Researcher: The site on this target is chemically mixed. Oily methionine and isoleucine side chains lie among acidic groups, an arginine and polar loops, so a binder has to cover grease and answer charge at once. The target is an antitoxin Xre/MbcA/ParS toxin-binding domain-containing protein from Alphaproteobacteria, and the starting binder is a 94-residue, three-helix protein rich in lysine.
Target sequence: MMAEQRQERDEAAEPEIPAAEMQRIVRDMMDRQYRQVLDEPVPALGDKTPRQAVRTKAGRAQVVEWLKYLENGTAKSGNEQMAGYSFAWMWEELGAAGLRQ
Starting binder: QNEDVKEIKIEIKKAKKAIVKAIKKFKKEKKKKKKIGKKLKKKLIKEIAEIIDPVKKILKKKIKEFGGDQKDFLQKMLHEFKKYIFDIIAEELQ

Predicted structure:
Amino acid sequence: MMAEQRQERDEAAEPEIPAAEMQRIVRDMMDRQYRQVLDEPVPALGDKTPRQAVRTKAGRAQVVEWLKYLENGTAKSGNEQMAGYSFAWMWEELGAAGLRQ
Amino acid sequence: QNEDVKEIKIEIKKAKKAIVKAIKKFKKEKKKKKKIGKKLKKKLIKEIAEIIDPVKKILKKKIKEFGGDQKDFLQKMLHEFKKYIFDIIAEELQ
């Protein structure tokens, strides 16, 4: 029957987004969301933005702890794209890369 | 206050459903065209942002209205919302 032959072709049709392409899509979405946060007040930073807080010694220490909080949150994900997401660009943008561990 | 959290959870549930639907549509289009074009990828990213942003806006508004422990709780809820959503997106894209 012709319907069975068409069904056999469809059996191999599981959607396949290449792992690298999926990784780029997820990364681009996360970059978009976290880039917005740099200019938003954060209660943990005394309602200053990360860009404002990093300008003082005390604020910079708070920003370092806040960045570690973000990293710990995504690192604990069972999803490889989330767990492997790098916040390195954020540390660089805030001038705090030398304090990253 | 329990009512605020309940309403936010309803919006999170709606966002999850919309995201799953958007990703299924994207995967169907990718399969039909055999390639993920730059335009199709940008369309998905924009559509996901439009689903996420209203929920973030509600949370941010409530965070401004409260102080003390409730403000801290809502900020944690916003952070957990973003992680939850990206876990769903990554899982659905597989």

Modeller: One caution applies throughout: the structures and the binding outcomes we discuss all come from computation, and none has been measured. Each mutant is compared with the baseline, the best design so far.

Researcher: Start with p.Lys83Leu. Binder Lys83, on helix 3, lies against target Gly73 and Met82. Is the target predicted to be bound less tightly after this replacement?

Modeller: No, more tightly, by prediction, so this mutant becomes the baseline. Leu83 keeps both contacts and adds target Thr74. The likely reason is that an uncharged, oily side chain suits Met82 better than a lysine with no acidic partner here.

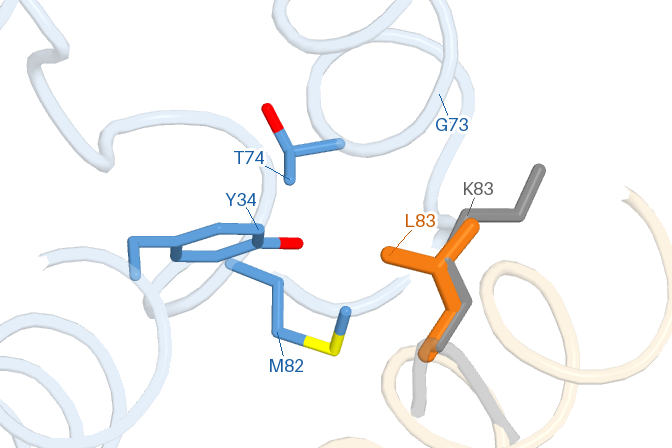
Close-up of p.Lys83Leu, with the old side chain in gray, the new one in orange and target Tyr34, Gly73, Thr74 and Met82 in blue. Here and below, any dashes link polar atoms that lie close in one sampled model; the text counts only contacts that most of the models share.

Researcher: Next, p.Lys31Tyr + p.Lys71Phe. Binder Lys31, on helix 1, only grazes target Ala13. Lys71, on helix 3, rests on target Pro43 and forms a salt bridge with target Asp47. Do these replacements damage predicted binding?

Modeller: They do; binding is expected to suffer badly, and the baseline stays. Tyr31 now rests on target Pro15, and Phe71 still covers Pro43 but cannot pair with Asp47. Losing that charge pair probably contributes, though the two replacements are not separated.

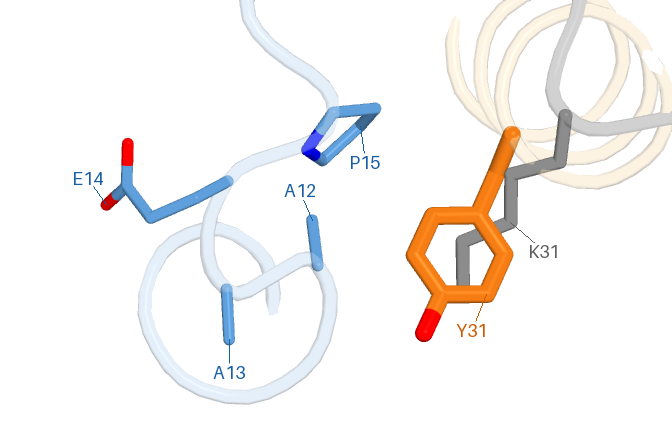
Close-up of p.Lys31Tyr, with target Ala12, Ala13, Glu14 and Pro15.

Researcher: What about p.Lys41Tyr: good idea or bad idea for predicted binding? Binder Lys41, on helix 2, touches target Ile25 and forms a salt bridge with target Asp28.

Modeller: Neither, really. Predicted binding holds steady, and the baseline is kept. Tyr41 covers target Arg24, Ile25 and Asp28, with a hydrogen bond to Asp28. The wider aromatic contact and the hydrogen bond may make up for the lost salt bridge.

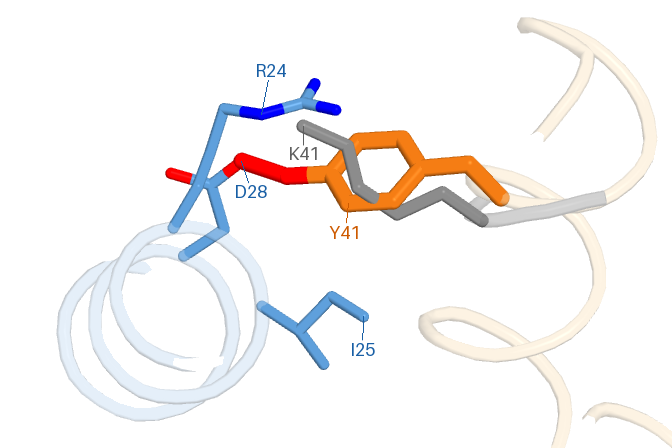
Close-up of p.Lys41Tyr, with target Arg24, Ile25 and Asp28.

Researcher: Now p.Gln75Asp + p.Leu93Tyr, both on helix 3. Binder Gln75 sits on target Pro43, and Leu93 nestles among target Ile17, Met22 and Ile25. How do they alter the way the binder is predicted to recognise the target?

Modeller: Recognition worsens sharply in the model, so the baseline does not change. Asp75 still meets Pro43, while Tyr93 keeps Ile17 and Met22 but loses Ile25. A bulkier side chain with a polar hydroxyl may fit this oily patch less well than leucine, but Asp75 could share the blame.

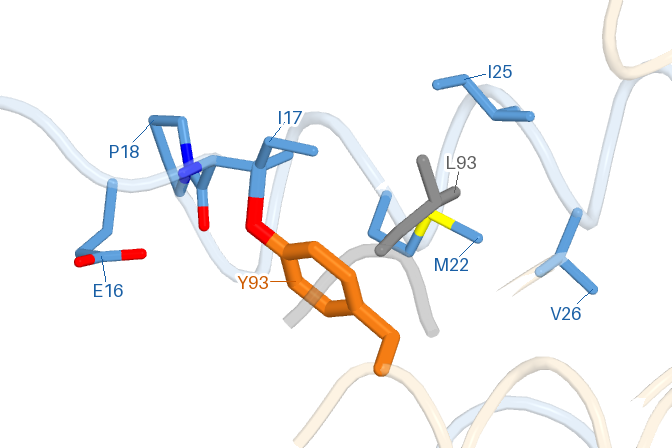
Close-up of p.Leu93Tyr, with target Glu16, Ile17, Pro18, Met22, Ile25 and Val26.

Researcher: Consider p.Ile52Ser. Binder Ile52, on helix 2, lies against target Gln33. Is the mutant predicted to bind the target more or less avidly?

Modeller: Less avidly, by prediction, and the baseline stands. Ser52 has no lasting contact with the target. Elsewhere, binder Leu44 loses target Met29 and Lys71 loses Pro43, while Asp53 gains a salt bridge with target Arg32. Serine is probably too small and polar to replace the oily surface that isoleucine provided.

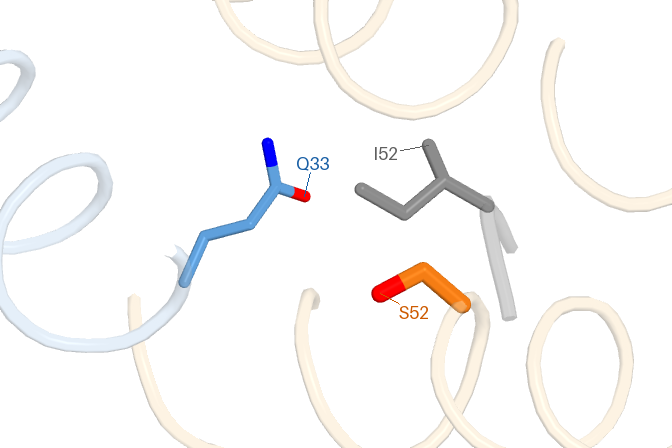
Close-up of p.Ile52Ser, with target Gln33.

Researcher: Then p.Ala49Glu + p.Ala90Ile. Binder Ala49, on helix 2, touches target Arg32. Ala90, on helix 3, makes only slight contact with target Met22, Val26, Asn79 and Gln81. Should we expect the target to be bound less tightly?

Modeller: No, more tightly, according to the prediction, and both replacements enter the baseline. Glu49 forms a salt bridge with Arg32, and Ile90 settles against Val26, Asn79, Gln81 and Met82. Opposite charge at one position and added oily bulk at the other both look favorable, but their shares cannot be told apart.

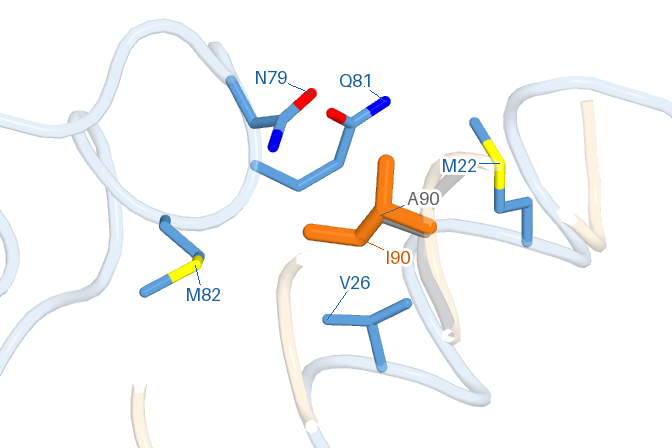
Close-up of p.Ala90Ile, with target Met22, Val26, Asn79, Gln81 and Met82.

Researcher: Take p.Lys82Phe + p.Phe86Val + p.Ile89Leu, all on helix 3. Binder Lys82 skims target Gln33 and Val37. Phe86 covers target Met30, Gln33, Tyr34 and Met82, and Ile89 touches target Met29. Do they damage predicted binding?

Modeller: They don't; binding is predicted to improve, and all three are carried forward. Phe82 now covers Met29, Met30, Gln33 and Tyr34, while Val86 keeps Met30 and Met82. Leu89 has only light contact with target Ile25, Val26 and Met29. Binder His79 also gains a hydrogen bond to Tyr34. An aromatic ring at 82 probably suits the methionines better than lysine did, but the gain belongs to the set.

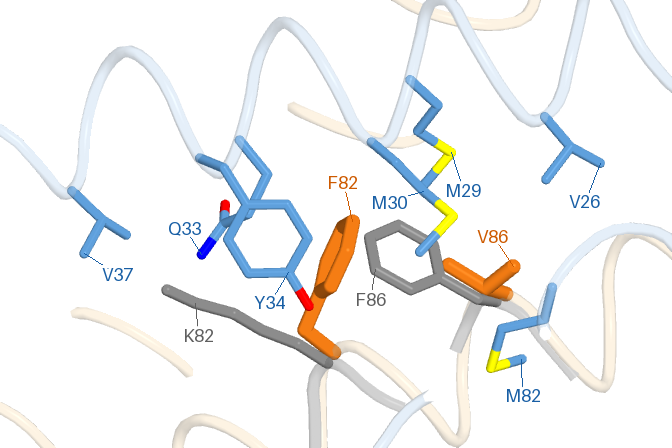
Close-up of p.Lys82Phe and p.Phe86Val, with target Val26, Met29, Met30, Gln33, Tyr34, Val37 and Met82.

Researcher: p.Val20Ile + p.Ile36Val + p.Gln75Glu: good idea or bad idea for predicted binding? Binder Val20, on helix 1, and Ile36, in a loop, have no steady target contact in this baseline. Gln75 still sits on target Pro43.

Modeller: Neither, on the prediction: binding holds steady and the baseline remains. Ile20 and Val36 also lack steady contacts, and Glu75 keeps Pro43. Proline carries no charge, so a new acid there probably finds little to gain or lose.

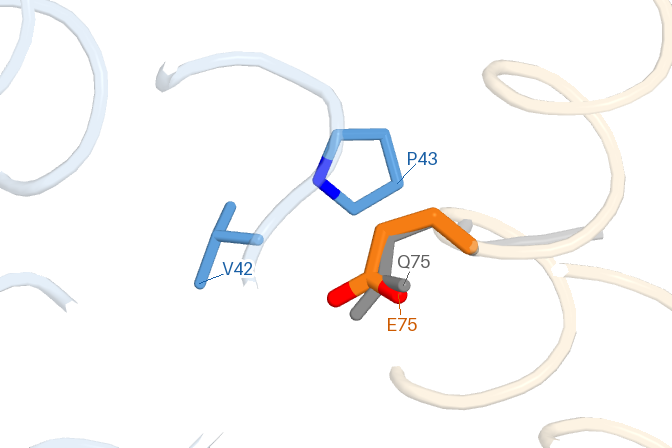
Close-up of p.Gln75Glu in this mutant, with target Val42 and Pro43.

Researcher: How does p.Lys34Gly + p.Gln75Glu alter predicted recognition? Binder Lys34 is in a loop, without steady target contact, and Gln75 touches Pro43.

Modeller: Recognition is essentially unchanged in the model, and so is the baseline. Gly34 remains out of contact and Glu75 stays on Pro43. Binder Lys30 gains a hydrogen bond to the backbone of target Glu16, with no visible benefit in the prediction.

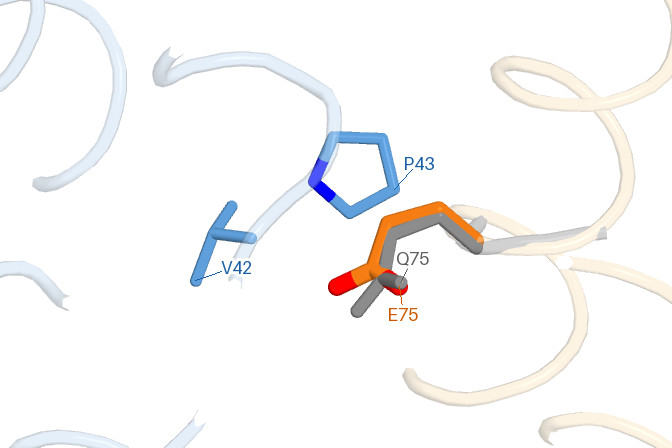
Close-up of p.Gln75Glu alongside p.Lys34Gly, with target Val42 and Pro43.

Researcher: And p.Ile36Val alone, at that loop position with no steady contact? Is the binder predicted to hold the target more or less avidly?

Modeller: Apparently neither; computed binding looks unchanged, and the baseline is retained. Val36 just brushes target Glu21. Swapping one oily side chain for a slightly smaller one probably changes little at this edge.

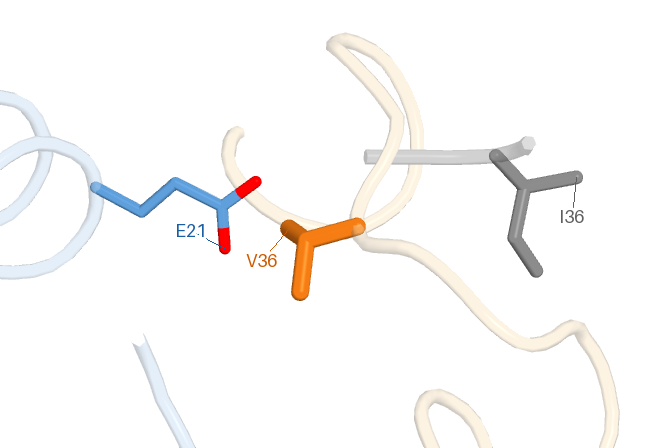
Close-up of p.Ile36Val, with the old binder laid onto the new pose and target Glu21.

Researcher: Add a second replacement: p.Ile36Val + p.Lys62Leu. Binder Lys62, on helix 2, has no steady target contact either. Is the target expected to be bound less tightly?

Modeller: No, about equally tightly, by prediction, so the baseline holds. Val36 now rests on target Glu21, but Leu62 still reaches nothing on the target. A residue without a partner there probably has little direct influence, whether charged or oily.

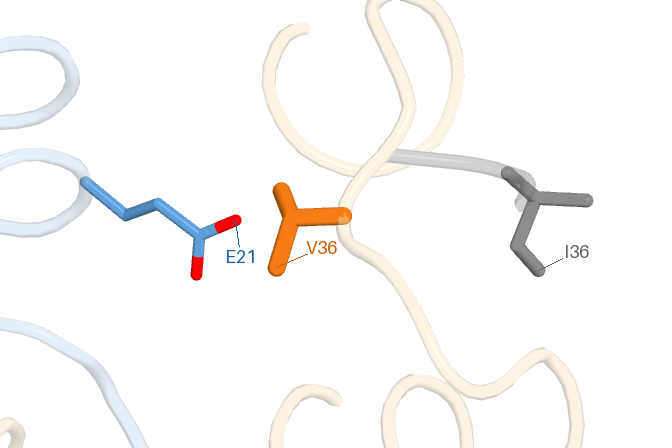
Close-up of p.Ile36Val in the mutant with p.Lys62Leu, with the old binder laid onto the new pose and target Glu21.

Researcher: Do p.Lys34Gly + p.Leu59Tyr + p.Gly68Arg damage predicted binding? Binder Lys34 and Gly68 are in loops and Leu59 is on helix 2, all without steady target contact.

Modeller: They don't; binding is predicted to be stable, with no new baseline. Gly34 and Tyr59 stay out of contact, and Arg68 makes only faint contact with target Pro43 and Gly46. Arginine's charge appears to find no firm partner.

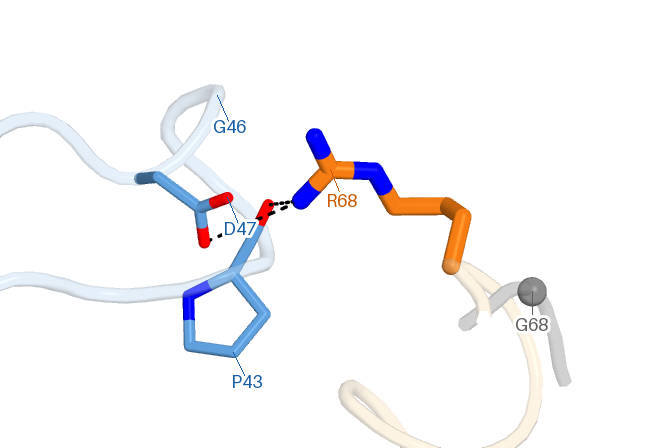
Close-up of p.Gly68Arg, with target Pro43, Gly46 and Asp47.

Researcher: p.Asp53Gln: good idea or bad idea for predicted binding? Binder Asp53, on helix 2, has no steady target contact in this baseline.

Modeller: Neither; the prediction is level and the baseline stays put. Gln53 makes no steady contact either, so removing the negative charge probably costs little. Small shifts elsewhere include binder Asp87 losing its hydrogen bond to target Asn79, but they don't move the overall result.

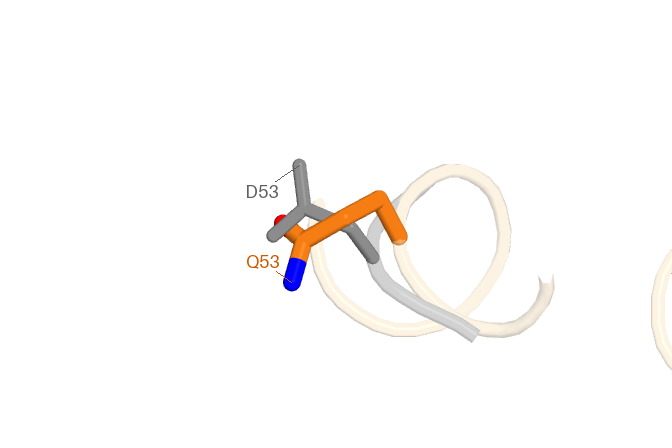
Close-up of p.Asp53Gln, where no target residue is close enough to be drawn.

Researcher: How does p.Gln75Glu, on its own, alter predicted recognition? Again, the old side chain rests on target Pro43.

Modeller: Recognition is unchanged, to within what the prediction can tell, and the baseline is not replaced. Glu75 makes the same contact. This isolates the replacement: glutamine and glutamate seem interchangeable against this uncharged proline.

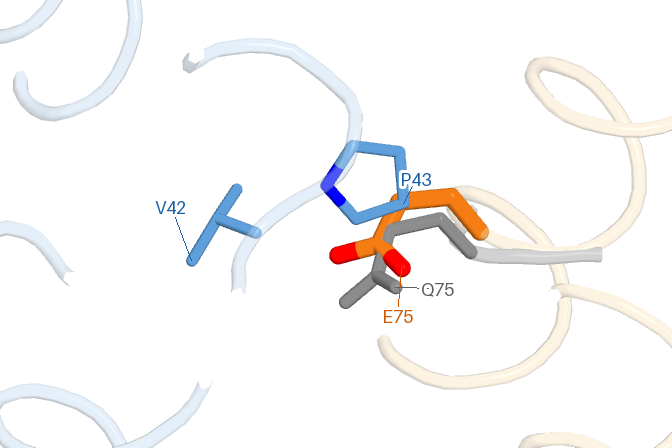
Close-up of p.Gln75Glu as a single replacement, with target Val42 and Pro43.

Researcher: After p.Val86Arg + p.Asp87Tyr + p.Gln94Phe, is binding predicted to be more or less avid? Binder Val86 touches target Met30 and Met82. Asp87 touches Met82 and hydrogen-bonds to target Asn79. Gln94, in the loop at the chain's end, touches target Met22.

Modeller: Far less avid, by prediction, and the baseline survives. Arg86 reaches target Val26, Met30, Gly84 and Tyr85 and hydrogen-bonds to the backbone of Met82. Tyr87 touches Asn79 without the hydrogen bond, and Phe94 spreads over Ala19, Met22 and Gln23. Yet binder Phe82 loses Met29 and Met30. A large charged group among methionines is a plausible cause, but the three are not separated.

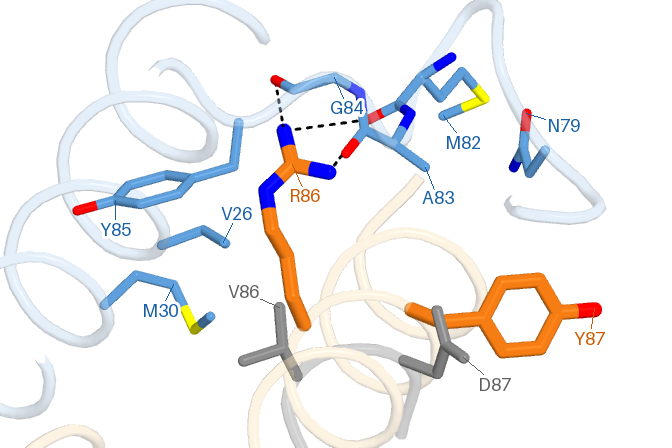
Close-up of p.Val86Arg and p.Asp87Tyr, with target Val26, Met30, Asn79, Met82, Ala83, Gly84 and Tyr85.

Researcher: Next, p.Lys27Arg + p.Leu93Pro + p.Gln94Arg. Binder Lys27, on helix 1, has no steady target contact. Leu93 covers target Ile17, Met22 and Ile25, and Gln94 touches Met22. Is the target expected to be bound less tightly?

Modeller: Yes, less tightly, the model predicts, so the baseline carries on. Arg27 gains Ile17, but Pro93 loses every steady contact leucine had, and Arg94 makes only weak contacts around target Ala13, Glu14, Glu16 and Asn79. The lost oily contact at 93 probably matters, though the replacements came together.

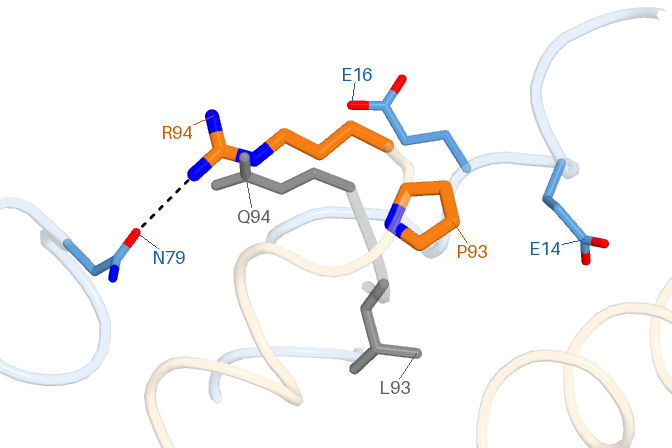
Close-up of p.Leu93Pro and p.Gln94Arg, with the old binder laid onto the new pose and target Glu14, Glu16 and Asn79.

Researcher: Does p.Asp72Leu damage predicted binding? Binder Asp72, on helix 3, scarcely meets target Pro43.

Modeller: It doesn't; binding is predicted to be stable, and the baseline is unchanged. Leu72 rests on target Pro43 and Ala44, but the contacts don't explain why this extra oily surface brings no gain.

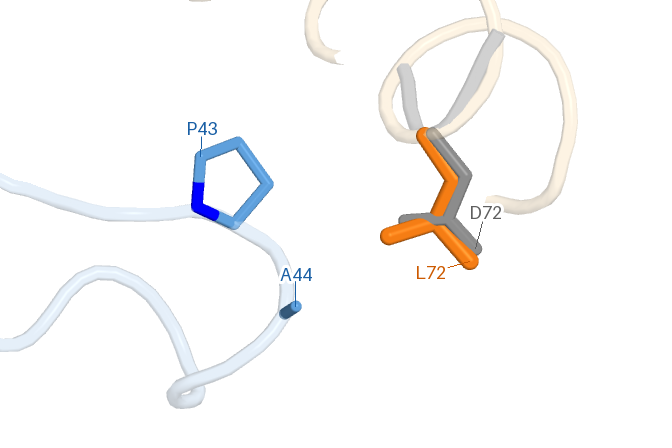
Close-up of p.Asp72Leu, with target Pro43 and Ala44.

Researcher: Which design is best overall, then?

Modeller: The baseline set by p.Lys82Phe + p.Phe86Val + p.Ile89Leu, which also carries Leu83, Glu49 and Ile90. It is predicted to bind far better than the starting design.
Final binder: QNEDVKEIKIEIKKAKKAIVKAIKKFKKEKKKKKKIGKKLKKKLIKEIEEIIDPVKKILKKKIKEFGGDQKDFLQKMLHEFFLYIVDILIEELQ

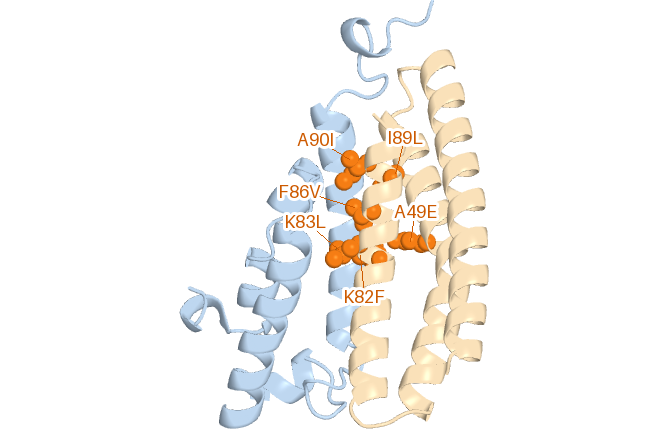
The whole final complex, with the target in pale blue, the binder in pale orange and the side chains that differ from the start as orange spheres.

Researcher: So what does this target want from a binder?

Modeller: The predictions favor an oily face on helix 3. Leucine at 83 has the clearest support, since it was tested alone. Phenylalanine at 82, valine at 86 and isoleucine at 90 suit the area around target Met29, Met30 and Met82, though their predicted gains came in groups. Leucine at 93 fits target Ile17, Met22 and Ile25; tyrosine and proline there both appeared in mutants predicted to be weaker, never alone.

Researcher: And the charged positions?

Modeller: The predictions favor matching them to their partners. Glu49 faces target Arg32, Lys71 faces Asp47 and Lys60 faces Glu40, although Lys60 was never varied. At 41, lysine and tyrosine look equally acceptable beside Asp28.

Researcher: What should be avoided?

Modeller: The predictions advise against serine at 52, which did worse alone in an earlier baseline. They also caution against arginine at 86 and losing the charge at 71, with the doubt that comes from combined replacements. Positions 36, 53 and 72 tolerated their single replacements, as did 75 with glutamate, so they seem to offer freedom of choice rather than an evident way to improve predicted binding.